A glutamate near the start of a helix marks this site on an Spx/MgsR family transcriptional regulator from Acidovorax. Loops from both chains of the starting antibody Fv meet around it.

Target sequence: MKQPQITLYGIPNCDTVKKARAWLTTHGLEHQFHDFKKEGVSAERLATWCSTAGLDKVLNRKGTTWRGLTPTQQESAGQLEHALALMQANTSLIKRPIVEWGSETEAQLTVGFSPETWMKHIQPSA

Starting design: VH: EVQLVQSGAEVKKPGESLKISCKGSGYNFTHSLIGWVRQMPGKGLEWMGIIIIGYSYTRYSPSFQGQVTISADKSITTAYLQWSSLKASDTAMYYCARFQFIKGHGLRILWGQGTLVTVSS VL: DIVMTQTPLSSPVTLGQPASISCRSSQSIVGGDGKTTLSWLQQRPGQPPRLLIYEVSNRASGVPDRFSGSGAGTDFTLKISRVEAEDVGVYYCMQHLWFTVTFGGGTKVEIK

Co-folded model of the target and the binder:
Amino acid sequence: MKQPQITLYGIPNCDTVKKARAWLTTHGLEHQFHDFKKEGVSAERLATWCSTAGLDKVLNRKGTTWRGLTPTQQESAGQLEHALALMQANTSLIKRPIVEWGSETEAQLTVGFSPETWMKHIQPSA
Amino acid sequence: EVQLVQSGAEVKKPGESLKISCKGSGYNFTHSLIGWVRQMPGKGLEWMGIIIIGYSYTRYSPSFQGQVTISADKSITTAYLQWSSLKASDTAMYYCARFQFIKGHGLRILWGQGTLVTVSS
Amino acid sequence: DIVMTQTPLSSPVTLGQPASISCRSSQSIVGGDGKTTLSWLQQRPGQPPRLLIYEVSNRASGVPDRFSGSGAGTDFTLKISRVEAEDVGVYYCMQHLWFTVTFGGGTKVEIK
């Protein structure tokens, strides 16, 4: 059984990211890790994620970084261009983990850690 | 298998409207930034604009803002390029292109086969 | 808009000899991940464009090693070490910073 190519994006000290990476290890899956704090993120990749999953799923409105934004900034984040700029400048505003699953020539995307959902990405087609 | 299939060649008269299409195939269509490129006969490539299909969000090159409409139907992964009133100067080959940013593979660009639009009296 | 200036416009080359194509951006094209958003495209006669080089110097899948890219800052170069008949076509530099694309004017490579 050939495993899919897996790239996990996040912040290494985030509890959910640690749990997600441990889940992959438990299932014998190797992955590439992308550290948002060290490596940054391009606007193009953020736009791709938002196109696939929706801005509301990619933008993290629940952390201290979001609460630290001005009301004007928070309101402007309803518009894609402003949200991309905010997330690129403040990578803690990106929900984590984001995972790209490359089982074929086309990567699939998940946002957040969900063992049930992730089982679908590692199982071969019947 | 992932590919972009464009609608067929068009022969039109000035003043007529036109809508051409670019359809993606494959259920793994997760990175959906579609651009449109014009190439006039014997000329170079010109960027027209991009659509983020999941949002119906468009950004036009300044040279094409107000000259064409880029749109999409996300339920069938199809992007469109539309003129309300064609001019002879719109005679060109039109390509769609899908940009994919995959960390393990870097940048990938999938090109449609092109749609030749001929506008003449 | 970021302007991409490409030289020469035409590069007639004897079969087996090198070709070199220059491209200059009007401003920085470094993205938020620190990568330079400079690519080279090849368009053979009658075909859609094809990606040759991305991020300045990385060859796309299936591109022969006679193609190499280099550059720093705003100045970039595509080199073909030994031009073959199949290399005839037009070459474009391209930037895609903030998913806004601009192309160079193109360089026609032909066998003389």
């Amino acid at each position: 059984m050939k495993q899919p190519q897996i790239t996990l994006y996040g912040i290494p000290n985030c509890d959910t990211v640690k749990k997600a990476r441990a889940w992959l290890t438990t299932h014998g899956l190797e992955h590439q890790f992308h550290d948002f704090k060290k490596e940054g993120v391009s606007a193009e990749r953020l736009a791709t994620w938002c196109s696939t999953a929706g801005l509301d799923k990619v933008l993290n409105r629940k952390g201290t970084t979001w609460r630290g934004l001005t009301p004007t900034q928070q309101e402007s984040a309803g518009q894609l261009e402003h949200a991309l700029a905010l997330m690129q400048a403040n990578t803690s505003l990106i929900k984590r983990p984001i995972v790209e699953w490359g089982s074929e020539t086309e990567a699939q995307l998940t946002v957040g850690f969900s063992p049930e959902t992730w089982m679908k990405h590692i199982q071969p087609s019947a | 298998e992932v590919q972009l299939v464009q609608s067929g060649a068009e022969v039109k008269k000035p003043g007529e409207s036109l809508k051409i299409s670019c359809k993606g195939s494959g259920y793994n269509f997760t990175h959906s930034l579609i651009g449109w490129v014009r190439q006039m006969p014997g000329k170079g490539l010109e960027w027209m604009g991009i659509i983020i299909i999941g949002y119906s969000y468009t950004r036009y090159s300044p040279s094409f803002q107000g000259q064409v409409t880029i749109s999409a139907d996300k339920s069938i992964t199809t992007a469109y390029l539309q003129w309300s009133s064609l001019k002879a100067s719109d005679t060109a080959m039109y390509y769609c292109a899908r940009f994919q940013f995959i960390k393990g593979h870097g940048l990938r660009i999938l090109w449609g086969q092109g749609t030749l639009v001929t506008v003449s009296s | 808009d970021i302007v991409m200036t490409q030289t020469p416009l035409s590069s007639p080359v004897t079969l087996g000899q090198p070709a070199s194509i220059s491209c200059r951006s009007s401003q920085s094209i470094v993205g938020g991940d620190g990568k330079t958003t400079l690519s080279w495209l090849q368009q053979r006669p009658g075909q859609p464009p094809r990606l040759l080089i991305y991020e300045v110097s990385n060859r796309a899948s299936g591109v022969p090693d006679r193609f190499s890219g280099s550059g720093a800052g705003t100045d970039f170069t595509l080199k073909i070490s030994r031009v073959e008949a199949e290399d005839v076509g037009v070459y474009y530099c391209m930037q895609h910073l903030w998913f806004t694309v601009t192309f160079g004017g193109g360089t026609k490579v032909e066998i003389k």

All structures and outcomes here are computed, and no experiment supports these predictions of interface quality. Numbering runs sequentially along each chain, and residues without a chain label belong to the target. Each design edits the current lead, initially the starting design.

## Design 1

Problem: Heavy-chain Lys103 grazes Tyr9, Arg45 and Glu100, while light-chain Gly32 skims Glu39 through Ser42 and Gln88. What does heavy-chain K103A/light-chain G32S do?

Solution: It ranks lower and is dropped. The alanine rests against Glu100 and the serine hydrogen-bonds to Gln88, so the contacts do not explain the decline.

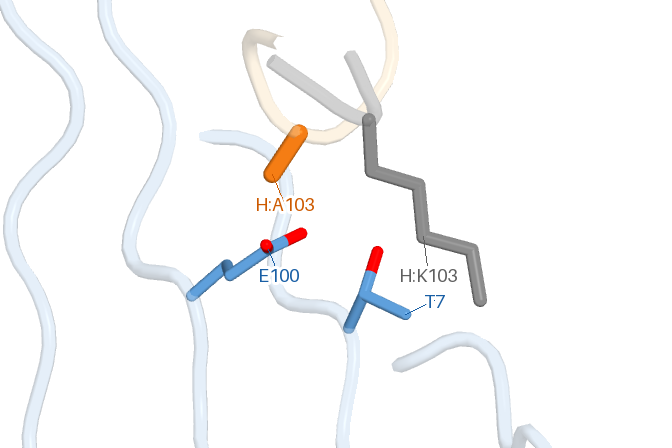
Heavy-chain K103A near Thr7 and Glu100, with the old binder overlaid on the new pose, the old side chain gray, the new orange and the target blue. Dashes in these pictures mark polar contacts in a single prediction; some don't hold up in repeat predictions, and the text doesn't count them.

## Design 2

Problem: Light-chain Asp33, next to that lightly touching glycine, lies against Val41 and Ser42. How does light-chain G32S/D33L fare?

Solution: It ranks far lower, with no reliable pose predicted. Design 1 keeps a pose with the same serine, which casts suspicion on replacing the charged aspartate with a greasy leucine.

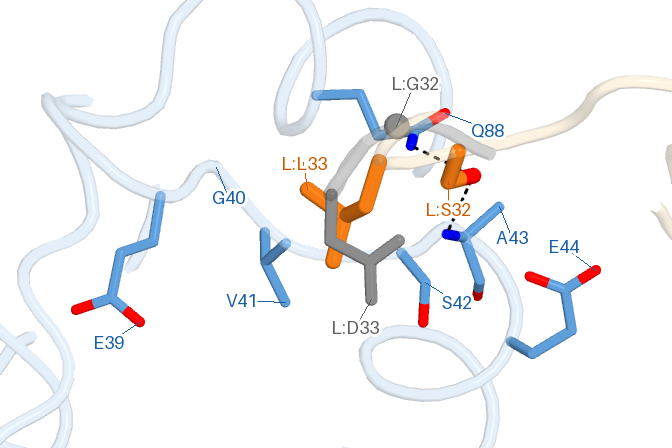
Light-chain G32S/D33L beside Glu39 through Glu44 and Gln88.

## Design 3

Problem: Heavy-chain Lys103 and light-chain Gly32 make only glancing contacts, including Glu100 and Gln88 respectively. What about heavy-chain K103F/light-chain G32Q?

Solution: The pair is computed to be strongly unfavorable, and the antibody cannot be placed with confidence. Crowding at the former glycine or loss of the lysine's charge could contribute.

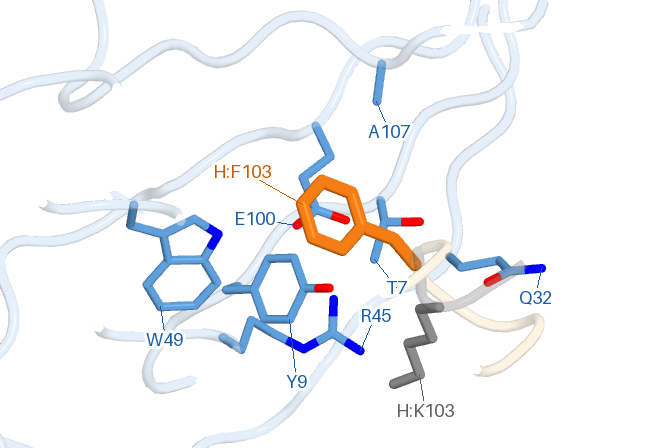
Heavy-chain K103F, overlaid on the earlier pose, near Tyr9, Arg45 and Glu100.

## Design 4

Problem: Heavy-chain Thr30 brushes Thr52. Light-chain Trp98 covers Ala43, Leu84 and Ala85, and its backbone hydrogen-bonds to Glu44. What follows from heavy-chain T30D/light-chain W98N?

Solution: The ranking is about the same, and the current lead stays. The aspartate finds no lasting contact, while the asparagine loses the packing but keeps the backbone bond. That bond may matter more than the ring.

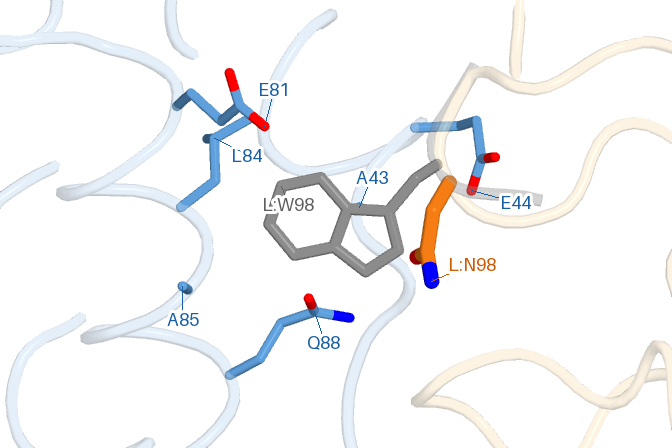
Light-chain W98N among Ala43, Glu44, Leu84 and Ala85.

## Design 5

Problem: Heavy-chain Phe101 leans on Glu44 and bonds through its backbone to Arg45. What if it changes along with the tryptophan over Leu84, in heavy-chain F101Y/light-chain W98F?

Solution: This design ranks far lower. The tyrosine still meets Glu44, and the new phenylalanine touches Ala43 and Glu81 while keeping its Glu44 bond. However, the backbone bond to Arg45 disappears, as does the one from light-chain Phe99 to Glu44. These losses may explain why conservative edits cost so much.

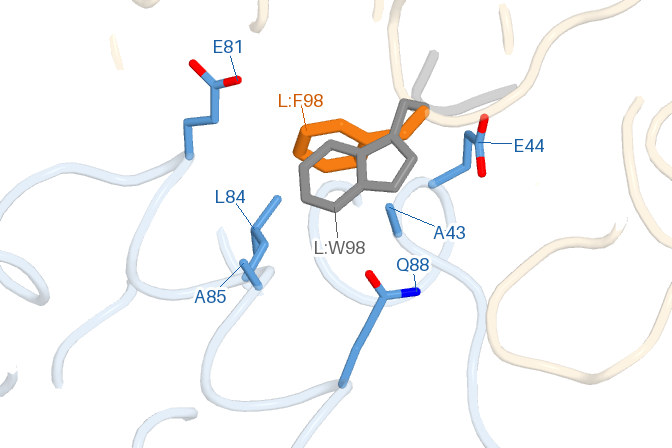
Light-chain W98F near Ala43, Glu44 and Glu81.

## Design 6

Problem: Heavy-chain Arg59 forms a salt bridge with Glu81, and light-chain Trp98 sits on Ala43, Leu84 and Ala85. Where does heavy-chain R59G/light-chain W98R land?

Solution: Far lower, with no trustworthy pose. Removing a salt bridge while putting charge on a nonpolar patch is a plausible cause, though the effects cannot be separated.

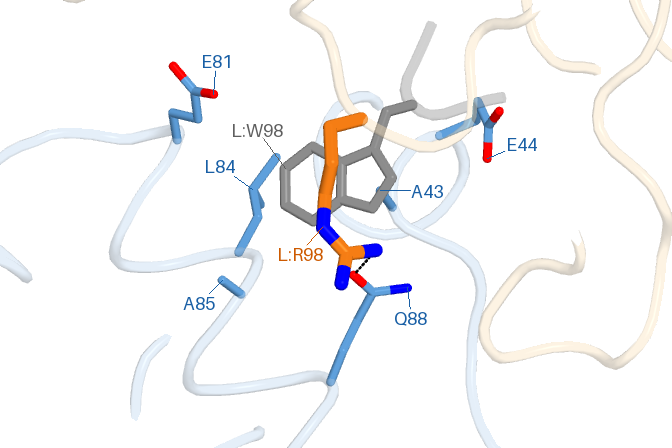
Light-chain W98R with Ala43, Glu44, Glu81 and Leu84.

## Design 7

Problem: Heavy-chain Tyr57 contacts Leu80 and Glu81, hydrogen-bonding to the latter. Heavy-chain Ile102 just reaches Arg45 and Glu100. Does heavy-chain Y57F/I102Y shift the ranking?

Solution: Hardly, and neither edit is kept. The phenylalanine retains only its packing against Glu81, while the new tyrosine meets Thr48 and Ala107. Gains and losses may cancel.

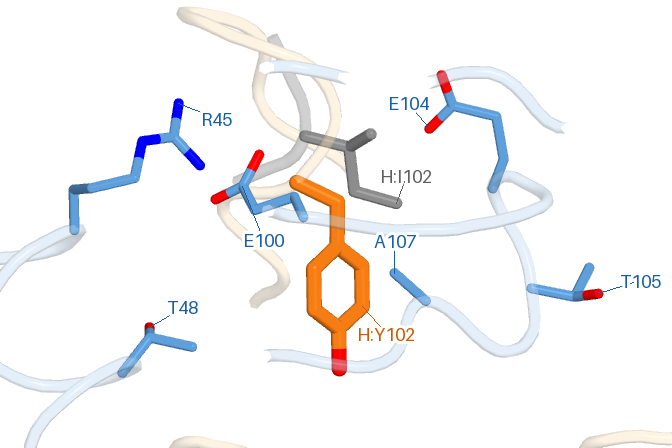
Heavy-chain I102Y near Arg45, Thr48, Glu100 and Ala107.

## Design 8

Problem: Heavy-chain Gly104 grazes Gln32, and light-chain Asp33 rests on Val41 and Ser42. What comes of heavy-chain G104R/light-chain D33N?

Solution: It ranks about level, leaving the current lead in place. The arginine only brushes Gln5 and Gln32. The asparagine bonds to the Val41 backbone and touches Gln88, but light-chain Trp98 loses its Glu44 bond, perhaps offsetting that gain.

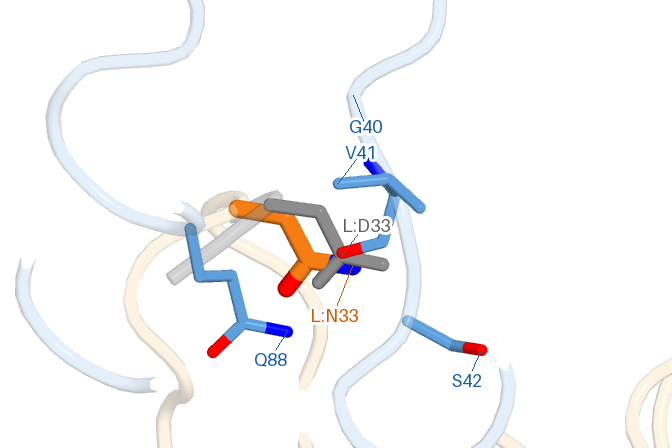
Light-chain D33N near Val41, Ser42 and Gln88, with the old binder overlaid on the new pose.

## Design 9

Problem: Heavy-chain His31 lightly touches Thr48, Thr52 and Ala107, as heavy-chain Ile102 does Arg45 and Glu100. How does heavy-chain H31Y/I102L compare?

Solution: It ranks higher and becomes the current lead. The tyrosine lies against Thr52, Ala107, Gln108 and Leu109, and the leucine against Thr48 and Glu100. A larger ring and a differently branched side chain probably fill loose space, though neither is tested alone.

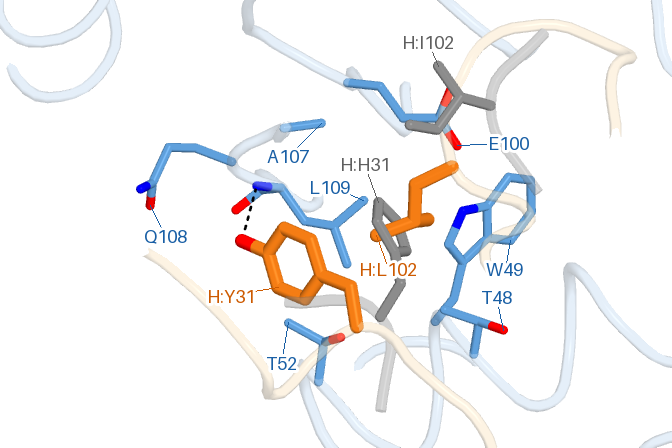
Heavy-chain H31Y/I102L with Thr48, Thr52, Glu100 and Ala107 through Leu109.

## Design 10

Problem: Heavy-chain Asn28 now only skims Glu106, while heavy-chain Phe101 keeps its Glu44 packing and backbone bond to Arg45. What does heavy-chain N28S/F101D bring?

Solution: It is computed to be unfavorable and is set aside. The serine contacts Glu106, and the aspartate gains a hydrogen bond to Ser42 and a salt bridge with Arg45. These apparently fail to repay the lost ring packing and backbone bond, and nearby Glu44 may repel the new charge.

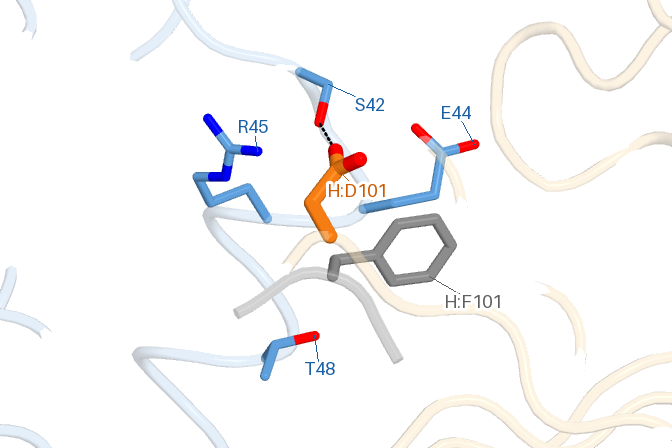
Heavy-chain F101D among Ser42, Glu44 and Arg45.

## Design 11

Problem: Heavy-chain Leu33 touches Thr48, and the backbone of heavy-chain Gly54 bonds to Ser51. What happens with heavy-chain L33F/G54R?

Solution: The pair is computed to be favorable and joins the current lead. The phenylalanine spans Ala47 and Thr48, while the arginine lies along Ser51 and bonds to the backbones of Ser51 and Thr52. Small helix residues leave room for a flat ring, and carbonyls near a helix end suit arginine's donors, so either edit could contribute.

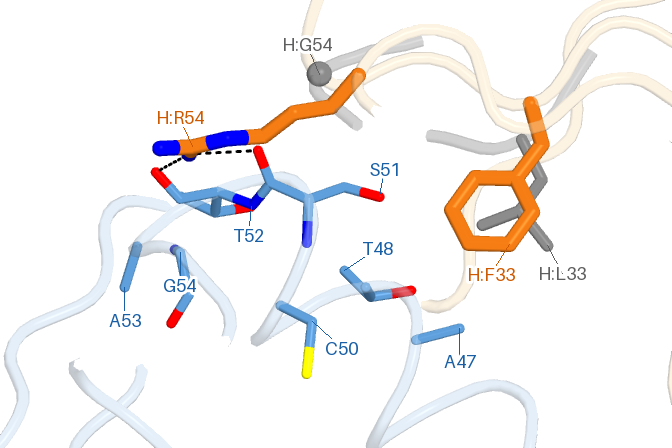
Heavy-chain L33F/G54R beside Ala47, Thr48, Ser51 and Thr52.

## Design 12

Problem: Heavy-chain Phe33 covers Ala47 and Thr48, and heavy-chain Tyr57 meets Leu80 and bonds to Glu81. How does heavy-chain F33H/Y57F perform?

Solution: It ranks lower. The histidine keeps Ala47 and bonds to Ser51 but leaves Thr48, and the new phenylalanine keeps its packing without the Glu81 bond. Since design 7 tolerates heavy-chain Y57F, the polar histidine is the likelier cause, although the backgrounds differ.

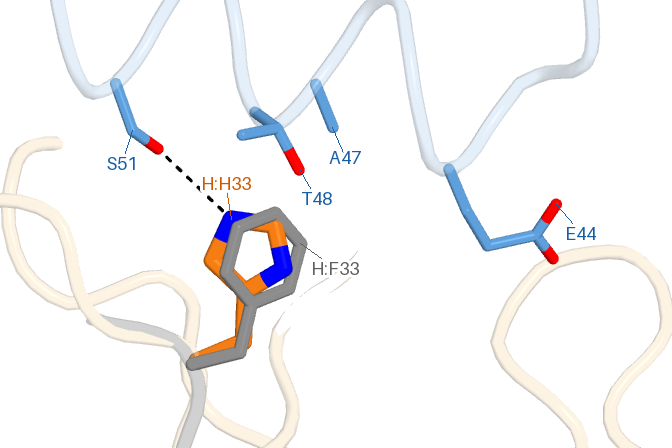
Heavy-chain F33H near Ala47, Thr48 and Ser51.

## Design 13

Problem: Heavy-chain His105 contacts Ser103 and Glu104, bonding to the Ser103 backbone. Heavy-chain Arg108 bonds to the backbones of Glu104 and Thr105. What is the effect of heavy-chain H105K/R108Q?

Solution: The ranking is essentially unchanged, and the current lead stands. The lysine merely grazes Glu104 and the glutamine has no persistent contact, suggesting that bonds to this target loop add little.

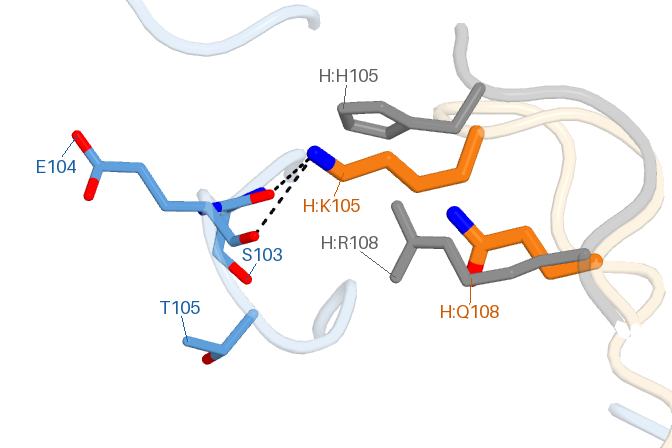
Heavy-chain H105K/R108Q beside Ser103, Glu104 and Thr105.

## Design 14

Problem: Heavy-chain Tyr31 now rests on Ser51 and Thr52, while light-chain Ala60 has no stable target contact. Where does heavy-chain Y31H/light-chain A60D rank?

Solution: About level, so it is not adopted. The histidine still meets Thr52, and the aspartate finds no steady partner. Either ring seems adequate in this background.

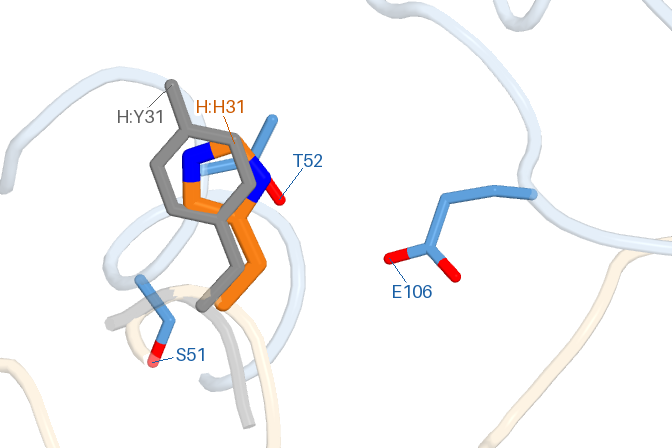
Heavy-chain Y31H near Ser51, Thr52 and Glu106.

## What does this target want?

Design 11 is the overall best. It carries heavy-chain H31Y/L33F/G54R/I102L, ranks far higher than the start and has a confidently predicted interface.

Final design: VH: EVQLVQSGAEVKKPGESLKISCKGSGYNFTYSFIGWVRQMPGKGLEWMGIIIIRYSYTRYSPSFQGQVTISADKSITTAYLQWSSLKASDTAMYYCARFQFLKGHGLRILWGQGTLVTVSS VL: DIVMTQTPLSSPVTLGQPASISCRSSQSIVGGDGKTTLSWLQQRPGQPPRLLIYEVSNRASGVPDRFSGSGAGTDFTLKISRVEAEDVGVYYCMQHLWFTVTFGGGTKVEIK

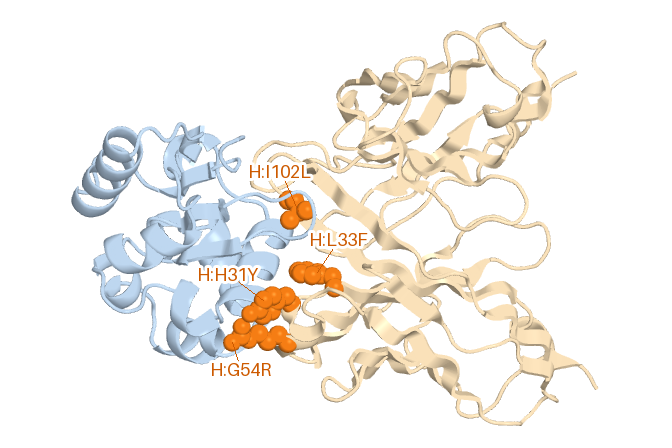
The whole final complex, with the target pale blue, the binder pale orange and side chains that differ from the start as orange spheres.

The predictions favor close packing along the target helix from Ala43 to Thr52. The best combination has heavy-chain Phe33 and Leu102 as nonpolar cover around Thr48, a ring at heavy-chain position 31, and heavy-chain Arg54 donating hydrogen bonds at the helix end. These edits arrive in pairs, so individual credit is uncertain.

Around Glu44 and Arg45, the predictions favor keeping heavy-chain Phe101 and light-chain Phe99 with their backbone bonds. Light-chain position 98 tolerates asparagine as well as tryptophan. Nearby, the favored choices are glycine at light-chain position 32 and a small polar side chain at light-chain position 33. Near Leu80 and Glu81, the best design retains the rings of heavy-chain Tyr55 and Tyr57 and the salt bridge from heavy-chain Arg59.

The lower-ranking pairs argue against replacing heavy-chain Phe101, Lys103 or Arg59, enlarging light-chain Gly32, or placing leucine at light-chain position 33, phenylalanine or arginine at light-chain position 98, or histidine at heavy-chain position 33. A new hydrogen bond or salt bridge does not ensure better predicted binding, especially when existing packing is lost.